The target is a stage 0 sporulation protein A homolog from Bacillota, possibly just one domain of it. The site lies mainly on its helices, with a neighbouring strand and loop, and mixes hydrophobic and charged side chains. The binder is a 119-residue nanobody. Every structure and outcome here is a computed prediction, with no experiment behind it.

Target sequence: MRILIAEDDLGSRVYMQHFLKCFGECDLTADGIETVDAFLMAWEEGEPYDLICLDIMMPKLDGLKVLKIIRDLEKKDRLKKISRQPSL

Starting nanobody: QVQLQESGGGLVQAGGSLRLSCAASGTDISRYAMGWYRQAPGKQREWVAGITTIGVTAYADFVKGRFTISRDNAKNTVFLQMNSLKPEDTAVYYCNRYGSYRDPRPVPWGKGTQVTVSS

A model of the two together, with the target as the first chain:
Amino acid sequence: MRILIAEDDLGSRVYMQHFLKCFGECDLTADGIETVDAFLMAWEEGEPYDLICLDIMMPKLDGLKVLKIIRDLEKKDRLKKISRQPSL
Amino acid sequence: QVQLQESGGGLVQAGGSLRLSCAASGTDISRYAMGWYRQAPGKQREWVAGITTIGVTAYADFVKGRFTISRDNAKNTVFLQMNSLKPEDTAVYYCNRYGSYRDPRPVPWGKGTQVTVSS
Repeated sequence: MRILIAEDDLGSRVYMQHFLKCFGECDLTADGIETVDAFLMAWEEGEPYDLICLDIMMPKLDGLKVLKIIRDLEKKDRLKKISRQPSL
Repeated sequence: QVQLQESGGGLVQAGGSLRLSCAASGTDISRYAMGWYRQAPGKQREWVAGITTIGVTAYADFVKGRFTISRDNAKNTVFLQMNSLKPEDTAVYYCNRYGSYRDPRPVPWGKGTQVTVSS
């Protein structure tokens, strides 16, 4: 199970990591830009996160904006997969 | 090794515009979020703007719509268009690459580019 923990508070981030590490690999981000980038990288590599823990009050891009971006990207990716052609 | 080279700064009157460039080498910026930062004398370096790999942008509150970050991945370059400049925008401007969980390695800061806004 692959987990993304997006939290700007160090104490909360460490606590969440310790709690969740028994369920899978945890990746940590501290702001909304890092979070969008981490999501995209995992998605493009074919290993998307199974769980994203998203702090609403993150700096740079807040958690609501990040959530909207993630949902929009998931919608676009479904359309891309429908239009893909197999390589020869 | 990764190198970042900022350019495009200068002296400009208040209300004027400048376009900053950040040329990267040793890294493919298309795989990373990028950011602009600034540092005025006697102050800490502060974040100005960021752009994700897909072109989603974010700005510090003090920007108030005056600056636009953009990227040209084919040229491995990031830009900061600065309009309606104020004397308080006077600083050395730096770009940097965001780390990611899969590549957390820090990137050395460049020399920066001086922006001076006269009243």

Numbering runs sequentially along each chain, without an antibody scheme. Each design mutates the baseline, the best nanobody so far, and is compared with it.

## Design 1: position 54

Problem: What does I to R at position 54, in CDR2, do?

Solution: It is predicted to be tolerated, and the baseline stays. I54 rests against the target's L40 and L73. Arginine keeps L40 and trades L73 for a salt bridge with target E44. Other contacts come and go, including a lost hydrogen bond to target K60, so the changes may cancel.

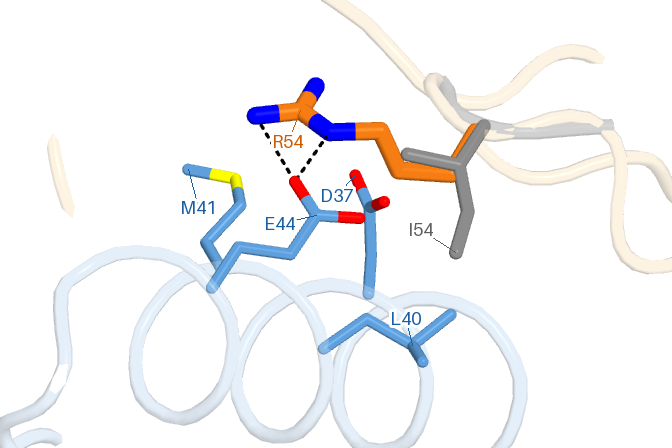
I to R at position 54 near target L40, M41 and E44, with the old side chain gray, the new one orange and target residues blue. Throughout, dashed lines are the polar contacts of just the one model drawn; the discussion ignores those that don't recur across predictions.

## Design 2: position 98

Problem: How does Y to H at position 98, in CDR3, fare?

Solution: Predicted affinity is about the same. Like tyrosine, histidine lies against the target's I33 and E34 and hydrogen-bonds to its K60. An added bond to target D31 brings no evident benefit, and the mutation is not kept.

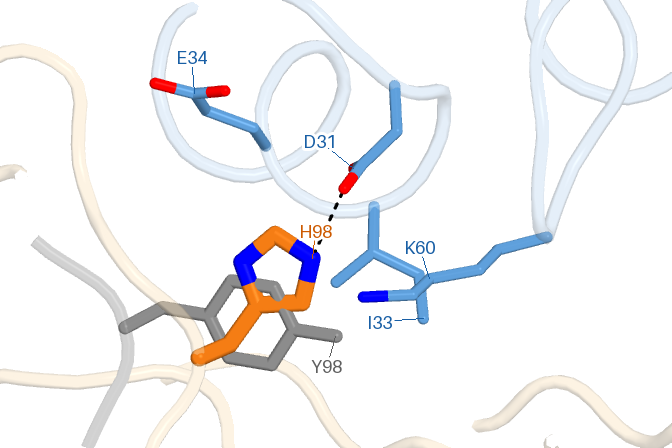
Y to H at position 98, with target D31, I33, E34 and K60.

## Design 3: positions 33 and 54

Problem: What comes of pairing A to P at position 33, in CDR1, with I to L at position 54?

Solution: The pair is predicted to be advantageous and becomes the baseline. Alanine only grazes the target's I33 and D37, whereas proline's ring sits against both. L54 keeps target L40 and swaps L73 for E44. The surrounding contacts shift as in design 1, including a new salt bridge from framework D61 to target K65. A closer fit may explain the gain, but neither mutation can take the credit alone.

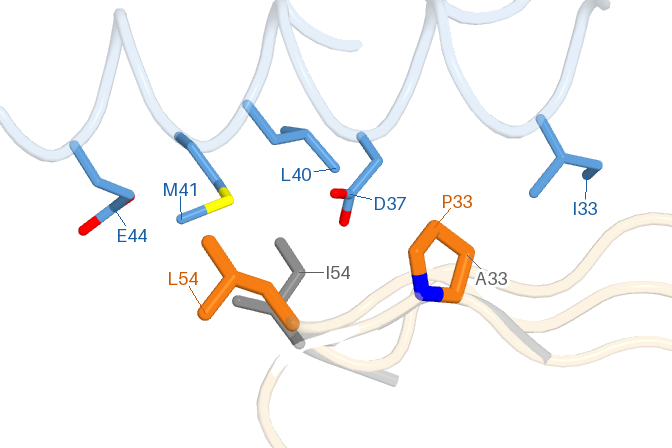
A to P at position 33 and I to L at position 54, with target I33, D37, L40 and E44.

## Design 4: position 102

Problem: What happens with R to L at position 102, in CDR3?

Solution: The change is predicted to be harmless, though it is not adopted. Arginine forms a salt bridge with the target's E45 but also sits near its positive R2. Leucine makes no lasting contact, so an attraction and a repulsion probably disappear together.

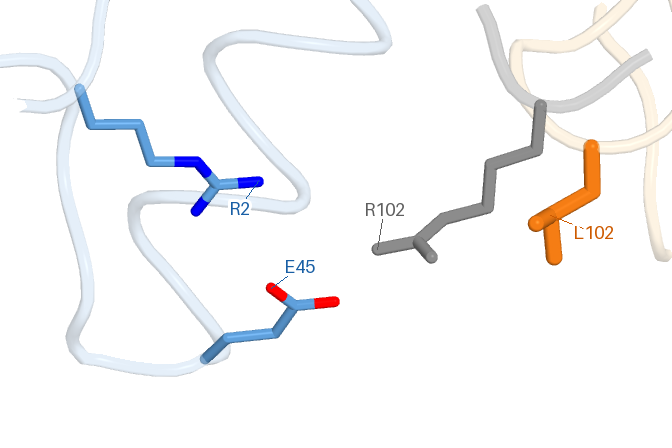
R to L at position 102, with target R2 and E45.

## Design 5: position 58

Problem: Does A to G at position 58, in CDR2, matter?

Solution: The model sees little difference, and alanine stays. Its methyl group meets the target's L61, while glycine only brushes L61 and I33. This small hydrophobic contact seems to contribute little.

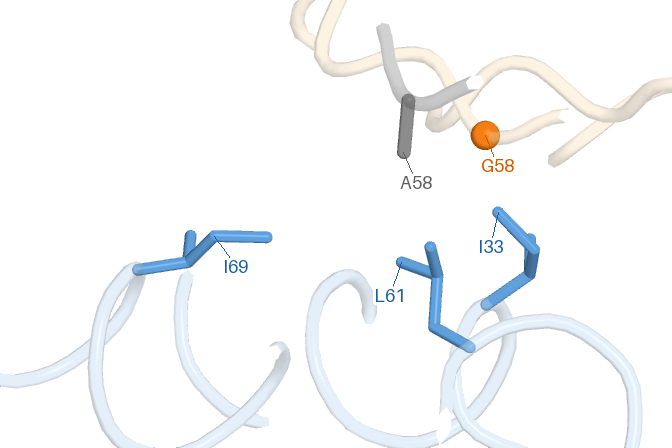
A to G at position 58, with target I33, L61 and I69.

## Design 6: position 52

Problem: What is the effect of T to V at position 52, in CDR2?

Solution: There is no predicted gain or loss, so threonine remains. Valine has nearly the same branched shape, with a methyl in place of the hydroxyl, and fits against the same target residues, V36 and D37. The hydroxyl appears dispensable.

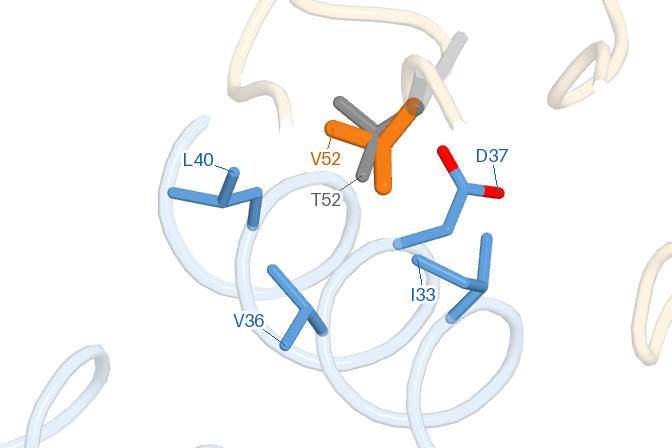
T to V at position 52, with target I33, V36, D37 and L40.

## Design 7: position 101

Problem: What follows from Y to A at position 101, in CDR3?

Solution: The nanobody is about as likely to bind, by the model, and the baseline stands. Tyrosine lies against the target's D27 and A38, while alanine hardly reaches D27. In this baseline, the ring apparently adds little.

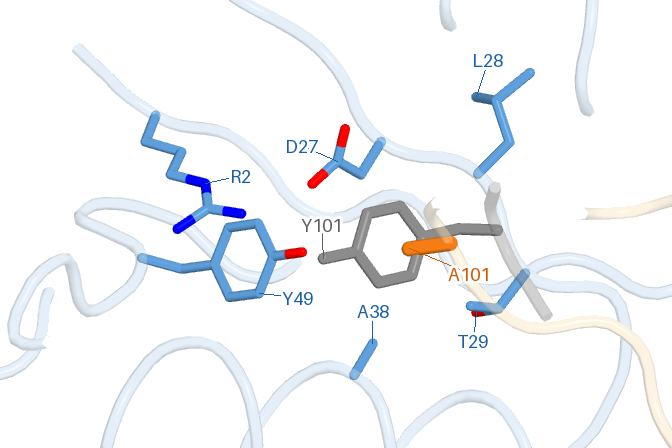
Y to A at position 101, with target D27, T29 and A38.

## Design 8: positions 33 and 98

Problem: How do P to Y at position 33 and Y to R at position 98 fare together?

Solution: They are predicted to be very damaging and are discarded. In the baseline, P33 meets the target's I33 and D37, and Y98 its D31, I33, E34 and K60. The variant cannot be placed reliably, so its contacts are unknown. Tyrosine may be too bulky for proline's spot, or arginine may repel target K60.

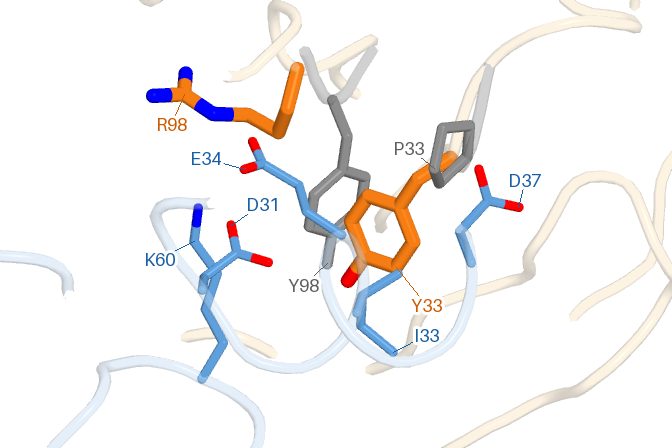
P to Y at position 33 and Y to R at position 98, laid onto the baseline pose with target I33, D37 and K60.

## Design 9: positions 50 and 52

Problem: What about G to L at position 50 with T to L at position 52, both in CDR2?

Solution: The result is a large predicted loss, and neither is kept. G50 just grazes the target's I33, and T52 fits against its V36 and D37. With both leucines, the model finds no dependable binding arrangement. Crowding against the helix is plausible, though either mutation could be responsible.

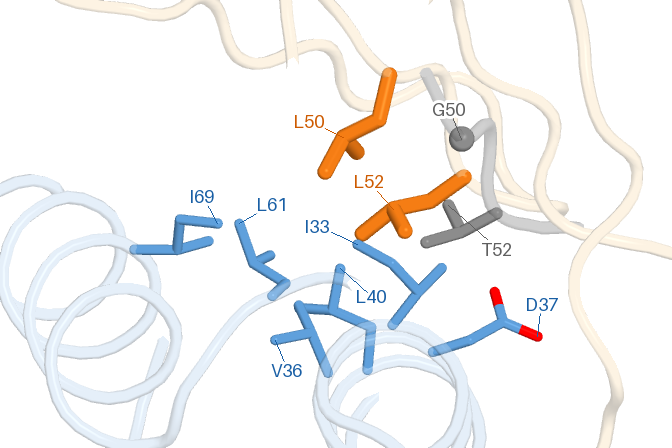
G to L at position 50 and T to L at position 52, with target I33, V36 and D37.

## Design 10: position 101

Problem: Does Y to W at position 101 make a difference?

Solution: Predicted affinity hardly moves, and tyrosine stays. Tryptophan gives up the packing on target D27 and A38 and only skims R2 and D27. As with alanine, losing those contacts seems to cost little.

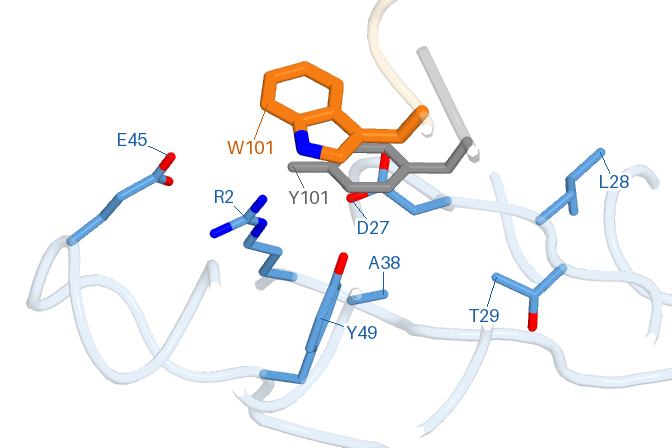
Y to W at position 101, with target R2, D27 and A38.

## Design 11: positions 98 and 101

Problem: What do Y to W at position 98 and Y to I at position 101 do in combination?

Solution: The combination is predicted to be harmful and is dropped. The baseline tyrosines touch the target around K60 and A38, respectively, but the variant's placement is too uncertain to compare. Since position 101 accepts both alanine and tryptophan, extra bulk at 98 is the likelier cause, though it is not tested alone.

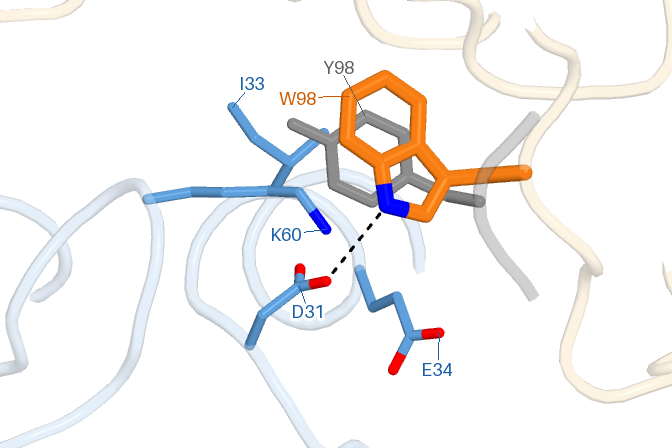
Y to W at position 98, with target D31, I33, E34 and K60.

## Design 12: position 98

Problem: What is the outcome of Y to D at position 98?

Solution: Predicted affinity is much higher, making this the new baseline. Tyrosine's packing on the target's D31, I33, E34 and K60 gives way to a salt bridge with K60. The nanobody's Y101 also gains a backbone hydrogen bond to target E34. A short, negative side chain seems to suit the lysine far better than a ring does, and may let CDR3 settle against the helix.

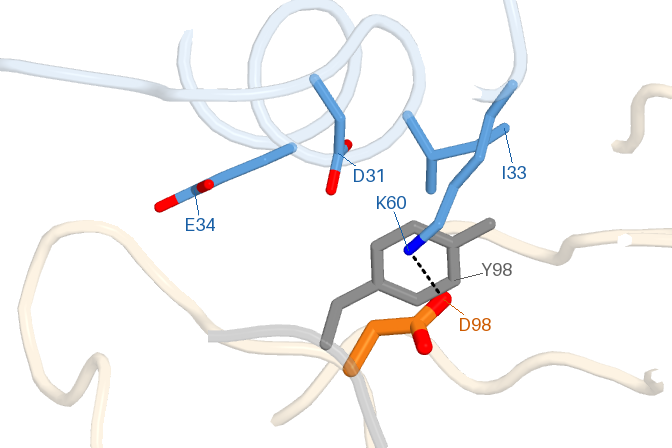
Y to D at position 98, with target D31, I33, E34 and K60.

## Design 13: position 33

Problem: How does the nanobody respond to P to G at position 33?

Solution: It is far less likely to bind, by the model, so proline stays. Glycine loses most of proline's contact with target D37. The nanobody's W47 and L54 also come away from target L61 and M41, respectively, although CDR3 picks up some packing. Proline probably both fills space and stiffens CDR1, while glycine does neither.

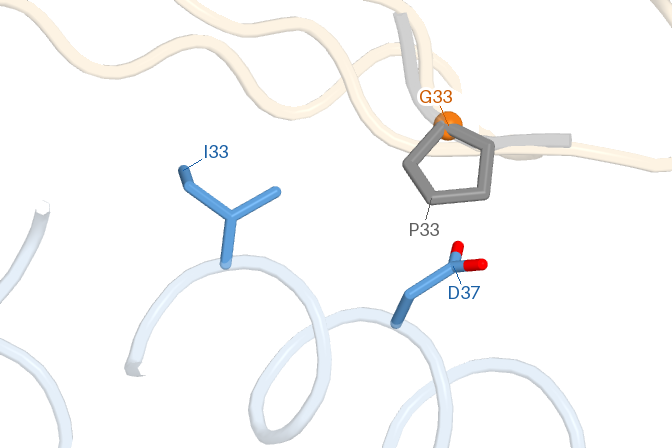
P to G at position 33, with target I33 and D37.

## Design 14: position 52

Problem: What does T to S at position 52 bring?

Solution: It brings a large predicted loss and is rejected. Serine gains a hydrogen bond to target D37 but loses threonine's packing on V36 and D37. The nanobody's P33 also loses target D37, and its framework Y37 loses target K60. Given that valine is tolerated in design 6, this position appears to need a compact, branched shape more than a hydroxyl.

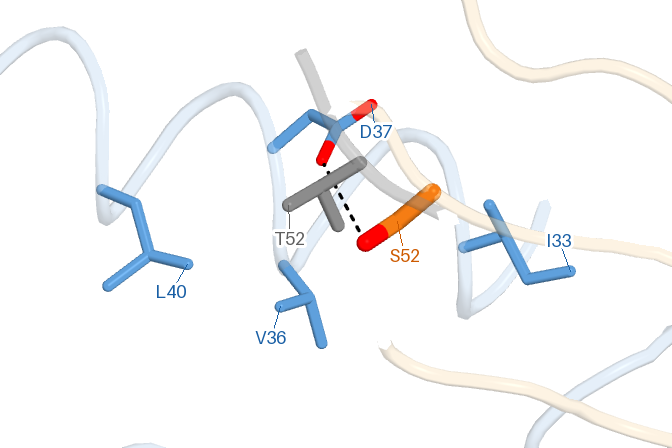
T to S at position 52, with target I33, V36, D37 and L40.

## Design 15: position 99

Problem: What changes with G to H at position 99, in CDR3?

Solution: The mutation is predicted to be tolerated, and the baseline holds. Both residues make only glancing contact with target E34, so the ring seems to find room without adding anything useful.

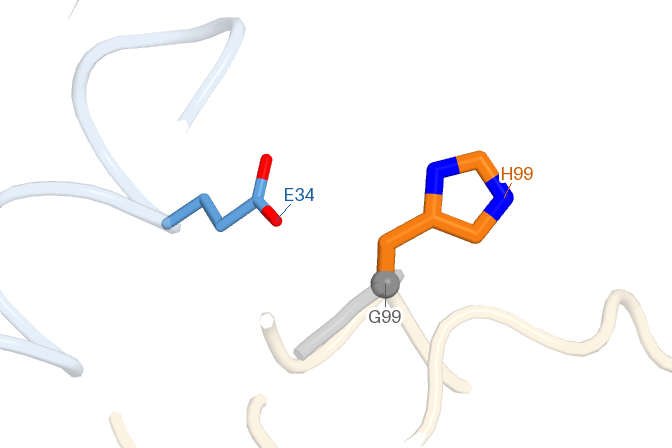
G to H at position 99, with target E34.

## Design 16: position 100

Problem: How does S to K at position 100, in CDR3, turn out?

Solution: It is predicted to be helpful and joins the baseline. Serine scarcely meets target E34, whereas K100 makes a backbone hydrogen bond to it. The nanobody's Y101 leaves target D27, packs against T29 and E34, and hydrogen-bonds to D37. Its R102 moves away from the target's R2 and E45. Lysine forms no salt bridge, so the gain probably comes from the repositioned loop, perhaps aided by a positive charge near an acidic surface.

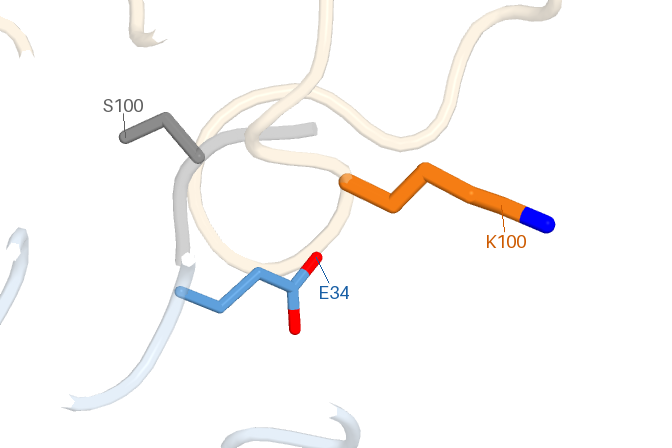
S to K at position 100, with target E34.

## Design 17: position 53

Problem: What results from T to S at position 53, in CDR2?

Solution: Predicted affinity is lower, and threonine is retained. Both residues hydrogen-bond to target D37 through backbone and side chain, but only threonine reaches target M41. The missing methyl group, and its hydrophobic contact, likely explains the loss.

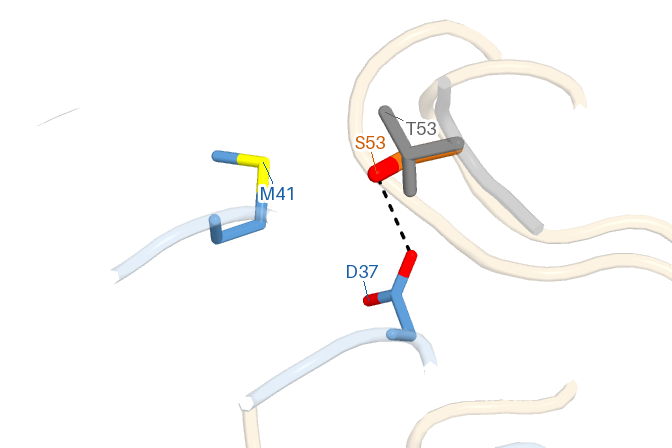
T to S at position 53, with target D37 and M41.

## Design 18: position 99

Problem: What does G to H at position 99 do with K100 beside it?

Solution: This time it is predicted to be damaging, and glycine stays. Histidine gains a hydrogen bond to target E34, which glycine only brushes, but K100 loses its own. The nanobody's Y101 lets go of target T29 and D37 and returns to D27, where R102 now forms a salt bridge. Histidine seems to undo the loop arrangement that came with K100, which would explain why it is harmless in design 15.

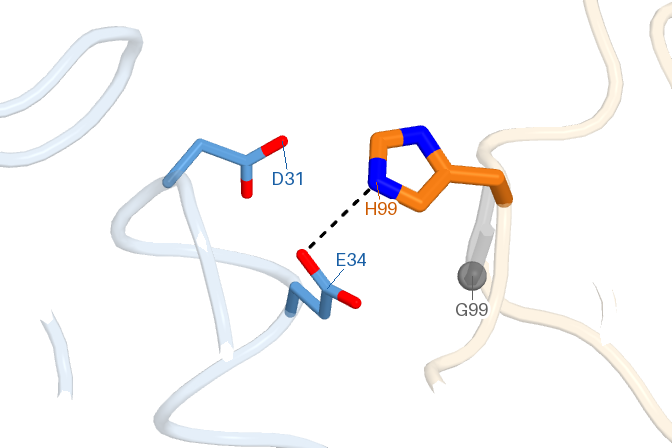
G to H at position 99, with target D31 and E34.

## What the predictions favor

The best nanobody is design 16, which carries P33, L54, D98 and K100. It is far more likely to bind than the start, by the model, and its interface is predicted with confidence.

Final nanobody: QVQLQESGGGLVQAGGSLRLSCAASGTDISRYPMGWYRQAPGKQREWVAGITTLGVTAYADFVKGRFTISRDNAKNTVFLQMNSLKPEDTAVYYCNRDGKYRDPRPVPWGKGTQVTVSS

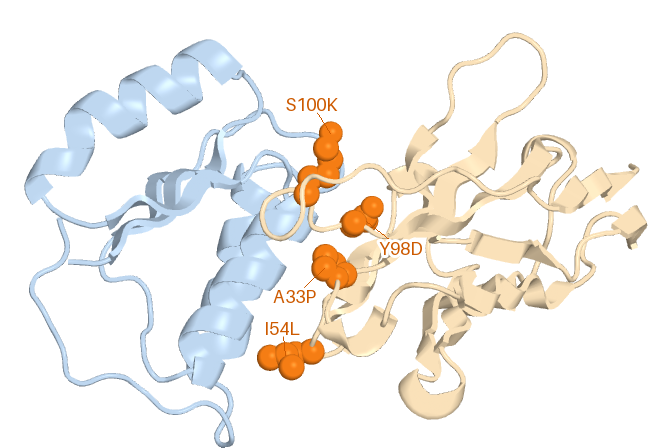
The final complex, with the target pale blue, the nanobody pale orange and the side chains that differ from the start as orange spheres.

The predictions favor a close fit around the target's D37: proline at nanobody position 33, a compact branched residue at 52, and threonine at 53, which hydrogen-bonds to D37 and touches M41. Alongside, the nanobody's L54 and V56 cover the hydrophobic patch around target L40, though position 54 also accepts arginine.

At the target's K60, they favor aspartate at nanobody position 98, supported by framework Y37 and W47. Framework D61 pairs with target K65. In CDR3, G99 and K100 go with backbone hydrogen bonds to target E34 and bring the nanobody's Y101 and R102 to target D37. Positions 101 and 102 tolerate changes in an earlier baseline, but are not tested in this arrangement.

The changes to avoid are glycine at 33, serine at 52 or 53, and histidine at 99 next to K100. Larger residues at 33, 50, 52 and 98 are also suspect, although that evidence comes only from paired mutations. An extra hydrogen bond is no predicted bargain when it costs the fit of its neighbours.